Student: The target is ribosome-binding factor A from a Deltaproteobacteria bacterium: MHPYRRADRVAPLIQGEIARMLERGELHDPRLKKITITRVAMTDDLKLAKVYFSLIGVAAEVEEAKKGLASAKGLIKKSIGRNVYLRYVPEVEFHHDKGLEYSQRVDDLIKKIHEQDEHNPENK

The starting binder is a nanobody: QVQLVESGGGLVQPGGRLRLSCAASGFTPSILMMQWYRQSPGTERELVAAIIISSGTADYGDSVKGRFTISRDNAKTTVYLEMNSLKPEDTATYYCSAARRYMAYWGRGTQVTVSS

This is the structural model for those sequences.
């Protein structure tokens, strides 16, 4: 029987909050412009959130993205505390998700999508 | 929110075929691409196939090119992976993924086992 875990319910909420901050431009660091939050894994005690990210289509900038996330950690934790109901704000670690970056073909497809977004400022 | 439900996995003999499905619920125009990945124990996830939802443009990993086909239904809510000429090395957990600009979603996976 698959155990029902509170960590498994909270992790998507943390993932969604960070993605929302990126979407709304609340993280002003240009090194974060092309980040995708691929998943969040939480410890069962809810004290640590491992946030996995990828730069789909721009693998060469991973180290700069890590620096941008580290610089933004305080703001991210503050937003988690404000918008995700938890007794304690978890510690946050950022981990590069290598799985999404093994395929050049996926990178090429994502670049085409980003080019379409830049040429069509009105979101369809 | 987007939810992904995979189905169609199972046990099949070498040379056999399977069709995997991934149904997206909560889908909106914001889903840009859907993908199939696979993973064997002790390895990293490997891209199998990807499709751009709006255009239907598809691409494949080298190890499956010519044998597997990714497609989408007319409503653009389900993607399929047609798997032909299956080999033991295709044995893996197959995961569906949907990508938005800032967030990716993953299904729980479906097991494919190719064994005589």
């Amino acid at each position: 029987m698959h155990p029902y875990r509170r960590a498994d319910r909270v992790a998507p909420l943390i993932q969604g909050e960070i993605a929302r901050m990126l979407e709304r431009g609340e993280l002003h660091d240009p090194r974060l412009k092309k980040i995708t939050i691929t998943r969040v894994a939480m410890t069962d005690d809810l004290k640590l959130a491992k946030v996995y990210f990828s730069l789909i289509g721009v693998a060469a900038e991973v180290e700069e993205a890590k620096k941008g996330l580290a610089s933004a950690k305080g703001l991210i934790k503050k937003s988690i505390g404000r918008n995700v109901y938890l007794r304690y704000v978890p510690e946050v670690e950022f981990h590069h998700d290598k799985g999404l970056e093994y395929s050049q073909r996926v990178d090429d497809l994502i670049k085409k999508i980003h080019e379409q977004d830049e040429h069509n400022p009105e979101n369809k | 929110q987007v939810q992904l439900v995979e189905s169609g996995g199972g046990l099949v003999q070498p040379g056999g075929r399977l069709r995997l499905s991934c149904a997206a619920s909560g889908f909106t125009p914001s889903i840009l691409m859907m993908q199939w990945y696979r993973q064997s124990p002790g390895t990293e996830r490997e891209l199998v196939a990807a499709i751009i939802i709006s255009s239907g443009t598809a691409d494949y990993g080298d190890s499956v090119k010519g044998r597997f086909t990714i497609s989408r239904d007319n409503a653009k809510t389900t993607v399929y992976l047609e798997m032909n000429s299956l080999k033991p090395e295709d044995t893996a957990t197959y995961y569906c993924s949907a990508a938005r600009r800032y967030m990716a979603y993953w299904g729980r996976g479906t097991q494919v086992t190719v064994s005589s």

Where do they meet, numbering each chain sequentially?

Tutor: All structures and binding changes here are a model's predictions, not observations. The binder's CDR3 loop lies against the target's Gln15–Glu23 helix and Thr36–Arg39 strand, with binder Arg101 salt-bridging target Asp117. CDR1 and CDR2 meet the target helix carrying Arg105, Leu109 and Ile113. Each mutant alters the incumbent, the best binder so far.

Student: What does p.Ile52Trp/p.Arg101Lys/p.Tyr102Leu/p.Ala104Tyr do?

Tutor: It scores far below the starting design. No reliable pose emerges, so the cause is unclear. Among the losses is binder Tyr102, whose ring lay against target Ala19, Leu22 and Glu23.

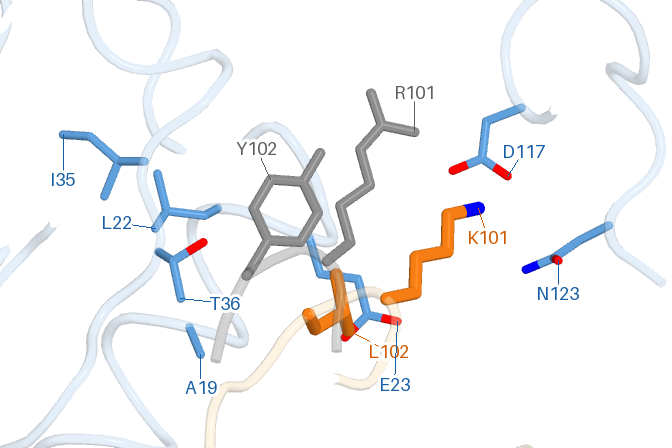
Changes p.Tyr102Leu/p.Arg101Lys, overlaid on the earlier pose near target Leu22 and Asp117, with old side chains gray, new ones orange and target residues blue. Throughout, dashed lines are the polar contacts of just the one model drawn; the description keeps to bonds found in a majority of the models.

Student: And p.Pro29Gly/p.Arg101Phe/p.Tyr102Glu/p.Met103Arg?

Tutor: Binding is predicted to diminish sharply, again without a dependable pose. Phenylalanine cannot salt-bridge target Asp117, and glutamate near target Glu23 might be repelled.

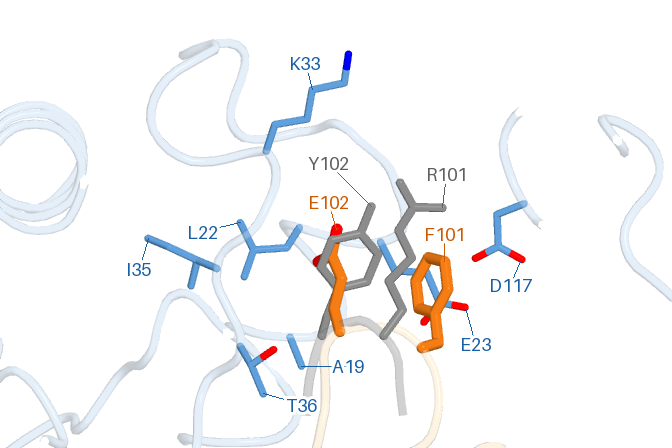
Changes p.Tyr102Glu/p.Arg101Phe, overlaid on the earlier pose near target Glu23 and Asp117.

Student: What about p.Leu32Val/p.Asp59Glu/p.Arg101Thr/p.Tyr102Leu?

Tutor: These are expected to hurt badly, and the binder's placement is uncertain. Threonine lacks arginine's reach and charge, and leucine lacks tyrosine's ring, but neither is tested separately.

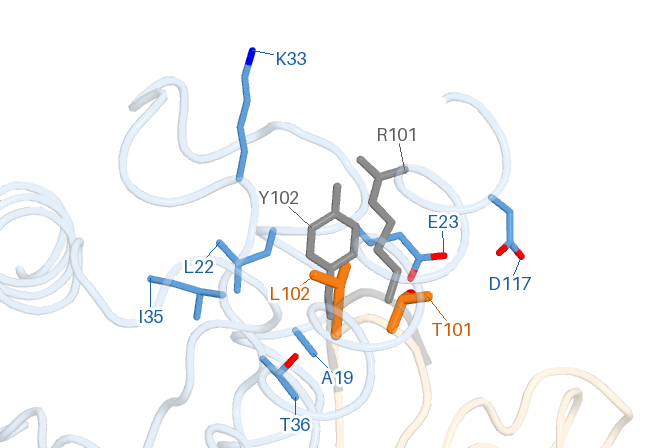
Changes p.Tyr102Leu/p.Arg101Thr near target Ala19, Leu22 and Asp117.

Student: Suppose we take p.Tyr102Lys alone.

Tutor: It is predicted to impair binding, and no pose can be trusted. This isolates binder Tyr102: its broad ring probably covers target Ala19 and Leu22 better than a flexible, charged chain.

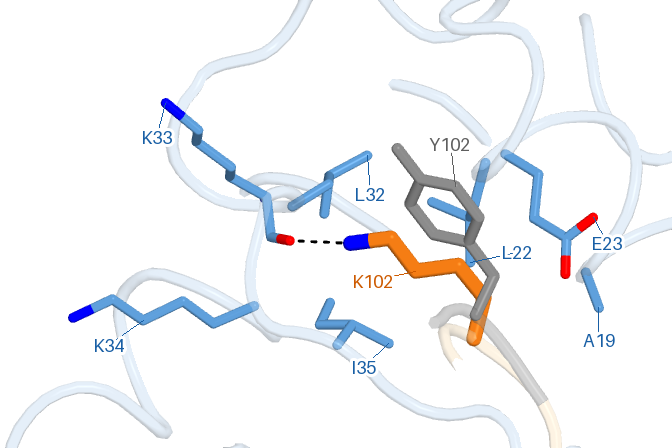
Change p.Tyr102Lys near target Ala19, Leu22 and Glu23.

Student: How does p.Ile52Val/p.Ala99Leu/p.Arg100Leu fare?

Tutor: The modelled interface improves, making this the incumbent. In CDR3, Leu99 reaches target Thr36 and Ile56, where alanine had no lasting contact, while position 100 stays peripheral. CDR2's Val52 only grazes target Leu109. Added nonpolar contact may help, but the pose also shifts, letting binder Thr57 hydrogen-bond to target Asp108.

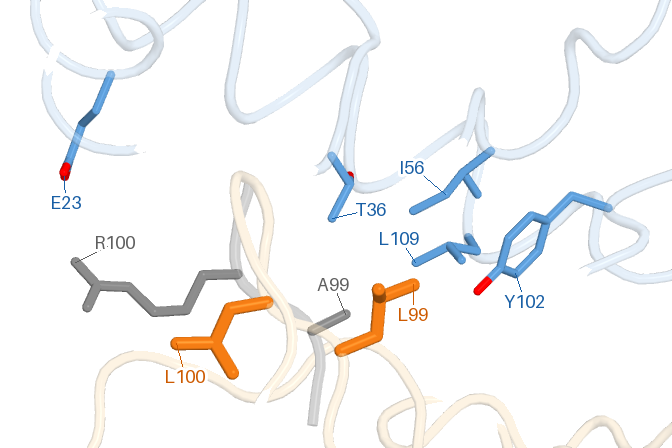
Changes p.Ala99Leu/p.Arg100Leu near target Glu23, Thr36 and Ile56.

Student: From there, p.Asp59Ser/p.Leu99Trp/p.Arg101Tyr/p.Ala104Asp?

Tutor: That scores far below the incumbent, with no credible pose. It removes the binder charges that paired with target Arg105 and Asp117, a plausible cost, though tryptophan's bulk or the new aspartate could also matter.

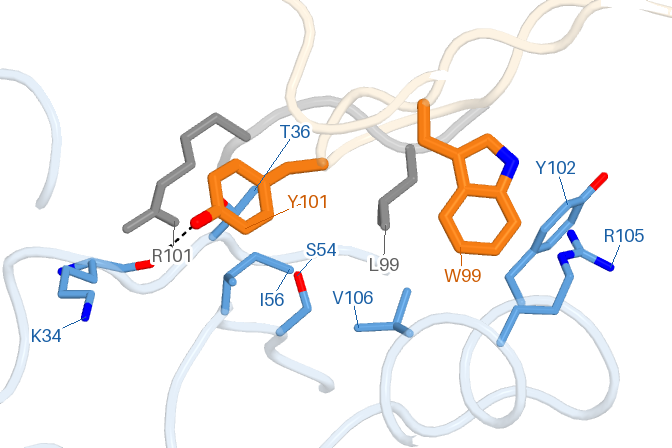
Changes p.Arg101Tyr/p.Leu99Trp near target Lys34, Thr36 and Ile56.

Student: Next is p.Pro29Ser/p.Val52Phe/p.Met103Ala/p.Ala104Leu.

Tutor: This is predicted to boost binding and becomes the incumbent. Binder Leu104 keeps alanine's backbone hydrogen bonds to target Gln15 and Ile37 while reaching target Leu100. Binder Phe52 covers target Leu109, Ile110 and Ile113, and CDR1's Ser29 hydrogen-bonds to target Glu23. These gains may outweigh the contact lost by shortening binder Met103, though the pose moves again.

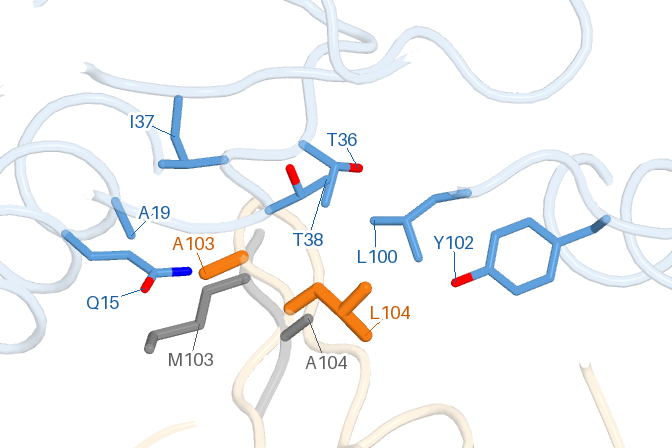
Changes p.Ala104Leu/p.Met103Ala near target Gln15, Ile37 and Leu100.

Student: What follows from p.Thr57Leu/p.Leu104Ile/p.Tyr105Phe?

Tutor: The modelled interface deteriorates. Binder Leu57 makes no lasting contact, but threonine hardly did either. Binder Ile104 keeps the backbone bonds and touches more residues, and binder Phe105 adds target Gly16, so the contacts do not explain the decline.

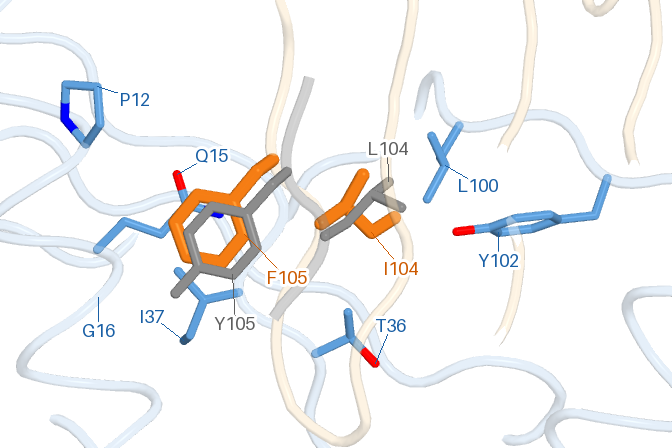
Changes p.Leu104Ile/p.Tyr105Phe near target Gln15, Gly16 and Leu100.

Student: And p.Leu32Val/p.Met33Asp/p.Leu104Ser?

Tutor: A large loss of binding is predicted. Binder Ser104 hydrogen-bonds to target Tyr102 but gives up leucine's packing against target Thr38 and Leu100. Binder Asp33 puts a charge against target Leu109. Both changes probably suit these largely nonpolar surroundings poorly.

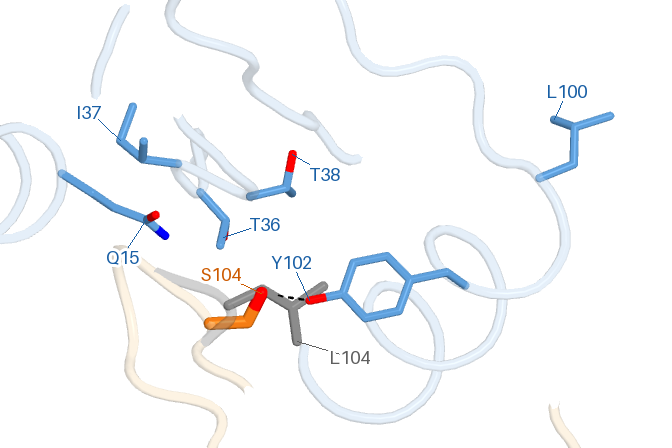
Change p.Leu104Ser near target Thr38, Leu100 and Tyr102.

Student: What of p.Phe52Gly/p.Tyr102Gln/p.Tyr105Asp?

Tutor: The mutant scores well below the incumbent. Binder Gln102 finds several hydrogen bonds to the target's backbone but leaves target Ala19. Binder Gly52 scarcely reaches the helix, and binder Asp105 loses target Gln15. The new bonds apparently cannot repay the loss of three aromatic rings.

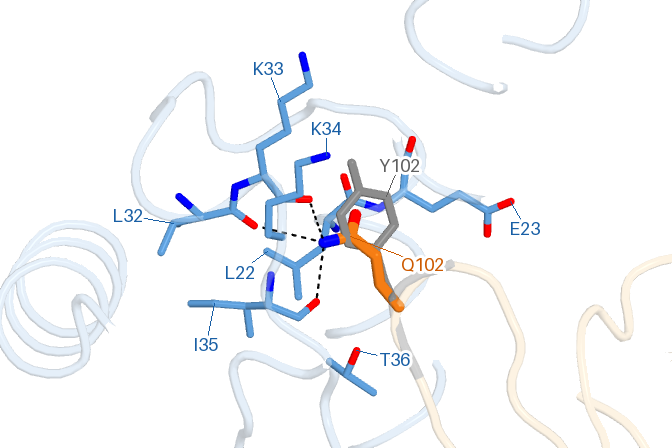
Change p.Tyr102Gln near target Leu22, Glu23 and Ile35.

Student: How about just p.Met33Ala?

Tutor: It is expected to help, and it is carried forward. CDR1's methionine rested on target Val106, whereas alanine has no persistent contact. In the binder's framework, Tyr37 now hydrogen-bonds to target Glu101's backbone, and Leu47 meets target Glu101 and Ser103. A small, uncharged residue may let the framework settle closer.

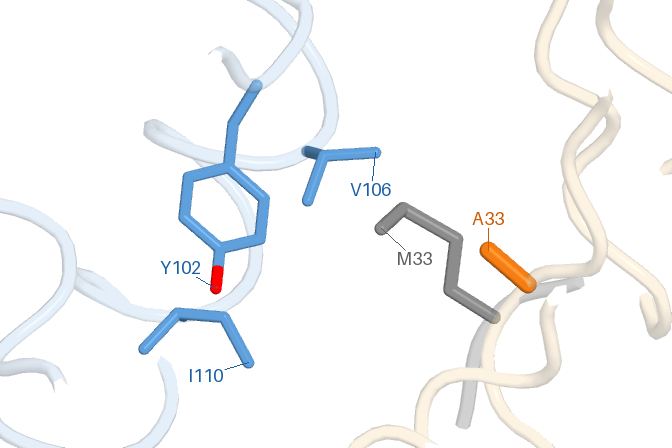
Change p.Met33Ala near target Tyr102, Val106 and Ile110.

Student: Then p.Ser29Pro/p.Thr57Ser/p.Ala103Asn?

Tutor: The modelled interface deteriorates markedly. Binder Pro29 cannot keep serine's hydrogen bond to target Glu23, and binder Ser57 loses target Arg105. Binder Asn103 bonds to target Gln15, but binder Tyr102 and Tyr105 each lose a contact on that helix, suggesting a disturbed fit.

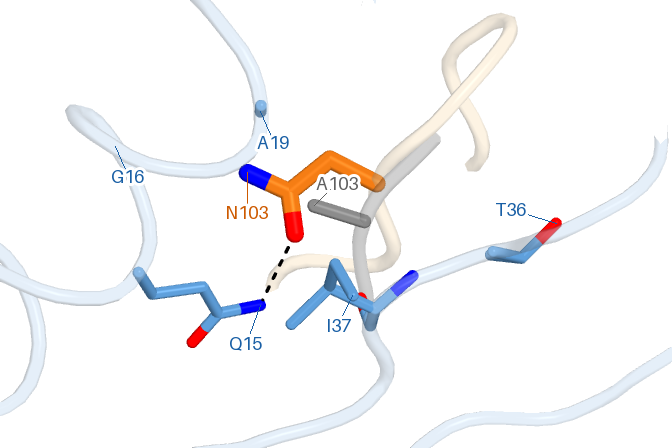
Change p.Ala103Asn near target Gln15, Gly16 and Ala19.

Student: What happens with p.Leu32Gln/p.Thr57Ile/p.Leu104Ile?

Tutor: They are predicted to impair binding severely. CDR1's Leu32 touched target Leu109 and Ile113; polar glutamine keeps only Ile113. Binder Ile57 merely brushes target Arg105. Binder Ile104 retains the backbone bonds, although its branching near the backbone could fit less comfortably.

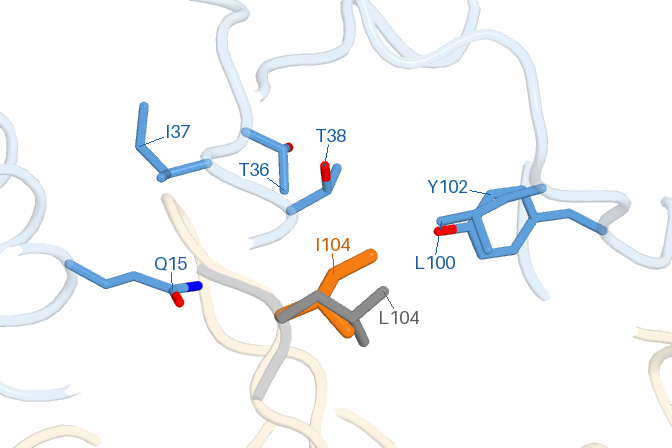
Change p.Leu104Ile near target Thr36, Ile37 and Thr38.

Student: And p.Phe52Ile/p.Arg101Gln/p.Tyr105Asp?

Tutor: These are expected to hurt greatly. Neutral glutamine at binder position 101 forfeits the salt bridge to target Asp117, a likely contributor. Binder Asp105 only skims target Gln15, while binder Ile52 still reaches target Leu109.

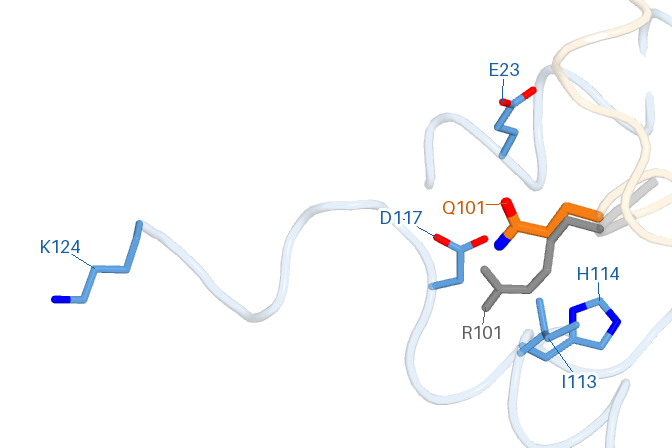
Change p.Arg101Gln near target Ile113, His114 and Asp117.

Student: Where does p.Phe52Val/p.Thr57Asp/p.Arg101Lys land?

Tutor: It scores above the incumbent and replaces it. CDR2's Asp57 turns simple contact with target Arg105 into a salt bridge. Binder Lys101 preserves the bridge to target Asp117 and adds target His114. Binder Val52 touches less than phenylalanine, only target Leu109, so charge pairing is a plausible source of the gain.

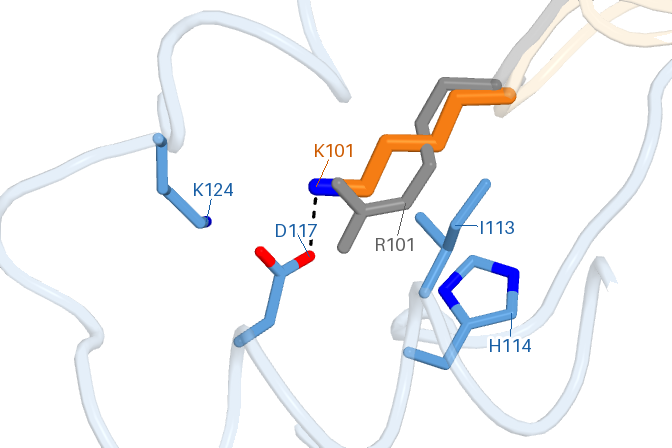
Change p.Arg101Lys near target Ile113, His114 and Asp117.

Student: What about p.Val52Ile/p.Ala58Thr/p.Lys101Arg?

Tutor: Predicted binding is essentially unchanged, so the incumbent stays. Binder Ile52 adds target Arg105 and Val106, and binder Thr58 gains a backbone hydrogen bond to that arginine. Binder Arg101 drops target His114 but still pairs with Asp117, suggesting either positive side chain serves.

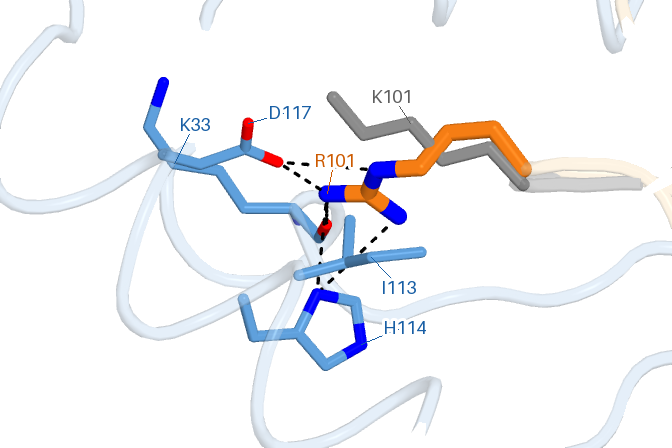
Change p.Lys101Arg near target Ile113, His114 and Asp117.

Student: And p.Lys101Arg/p.Tyr102Arg/p.Leu104Ala?

Tutor: Binding is predicted to diminish. Binder Arg102 keeps tyrosine's contacts and adds hydrogen bonds and a bridge to target Asp117, which binder Arg101 also holds. However, binder Ala104 loses target Thr38 and Leu100, and binder Val52 leaves target Leu109. Lost packing, or the cost of burying a charge, may outweigh the additions.

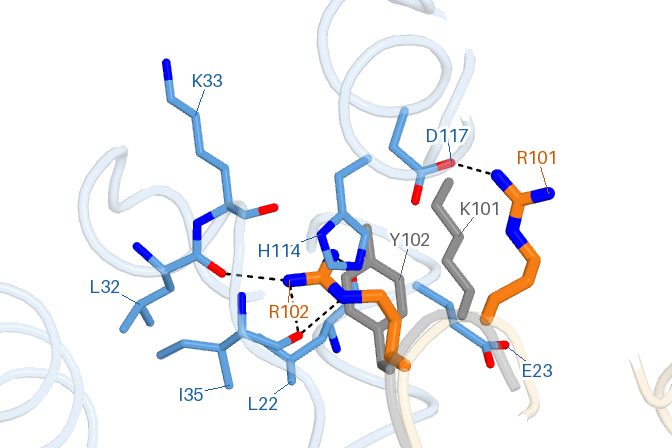
Changes p.Tyr102Arg/p.Lys101Arg near target Leu22, His114 and Asp117.

Student: What does p.Leu100Ile/p.Lys101Arg/p.Tyr105Gln give?

Tutor: It scores below the incumbent. Binder Ile100 loses a faint contact with target Ile110, and binder Arg101 keeps its salt bridge. Binder Gln105 hardly meets target Gln15, where tyrosine lay against it. The missing ring may matter, though contacts also rearrange around target Leu109.

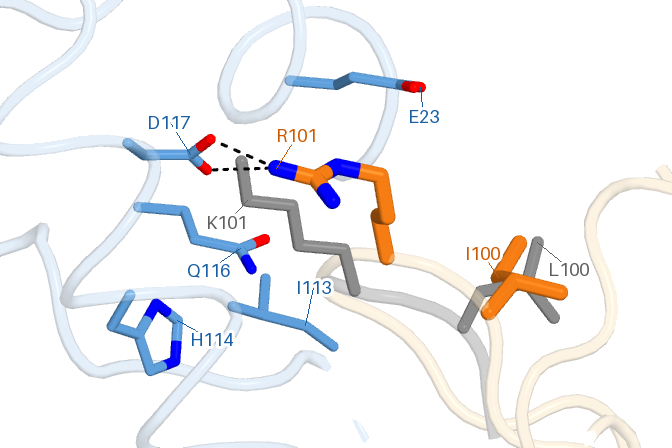
Changes p.Lys101Arg/p.Leu100Ile near target Glu23, Ile113 and Asp117.

Student: Which design is best overall?

Tutor: The incumbent left by p.Phe52Val/p.Thr57Asp/p.Arg101Lys, which scores far above the start and has a confidently predicted interface: QVQLVESGGGLVQPGGRLRLSCAASGFTSSILAMQWYRQSPGTERELVAAIVISSGDADYGDSVKGRFTISRDNAKTTVYLEMNSLKPEDTATYYCSALLKYALYWGRGTQVTVSS

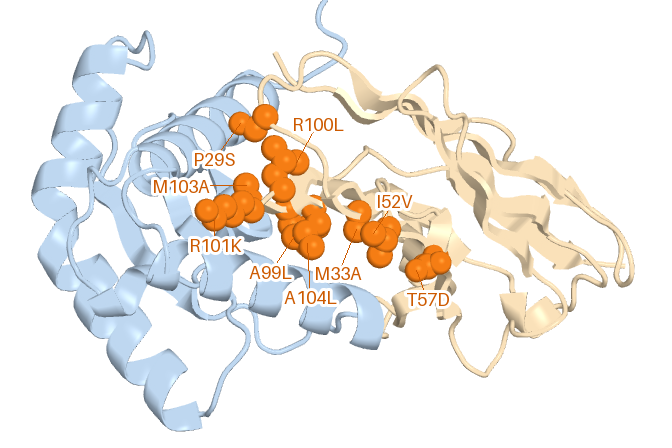
The final complex, with the target pale blue, the binder pale orange and side chains differing from the start as orange spheres.

Student: So what does this target want?

Tutor: The predictions favor a CDR3 whose positions 102 and 104 pair backbone to backbone with target Ile37. They favor tyrosine at binder 102, over target Ala19 and Leu22; leucine at binder 104, against target Thr38 and Leu100; and tyrosine at binder 105, against target Gln15.

They also favor lysine or arginine at binder 101 for target Asp117, aspartates at binder 57 and 59 for target Arg105, and serine at binder 29 for target Glu23. Nonpolar residues at binder 32, 52 and 99 suit the target's Leu109–Ile113 face, with a small alanine at binder 33.

They argue against replacing binder Tyr102, neutralizing binder 101, or trading nonpolar packing for polar contacts. Only p.Tyr102Lys and p.Met33Ala appear alone, so the other preferences are inferences from combined changes.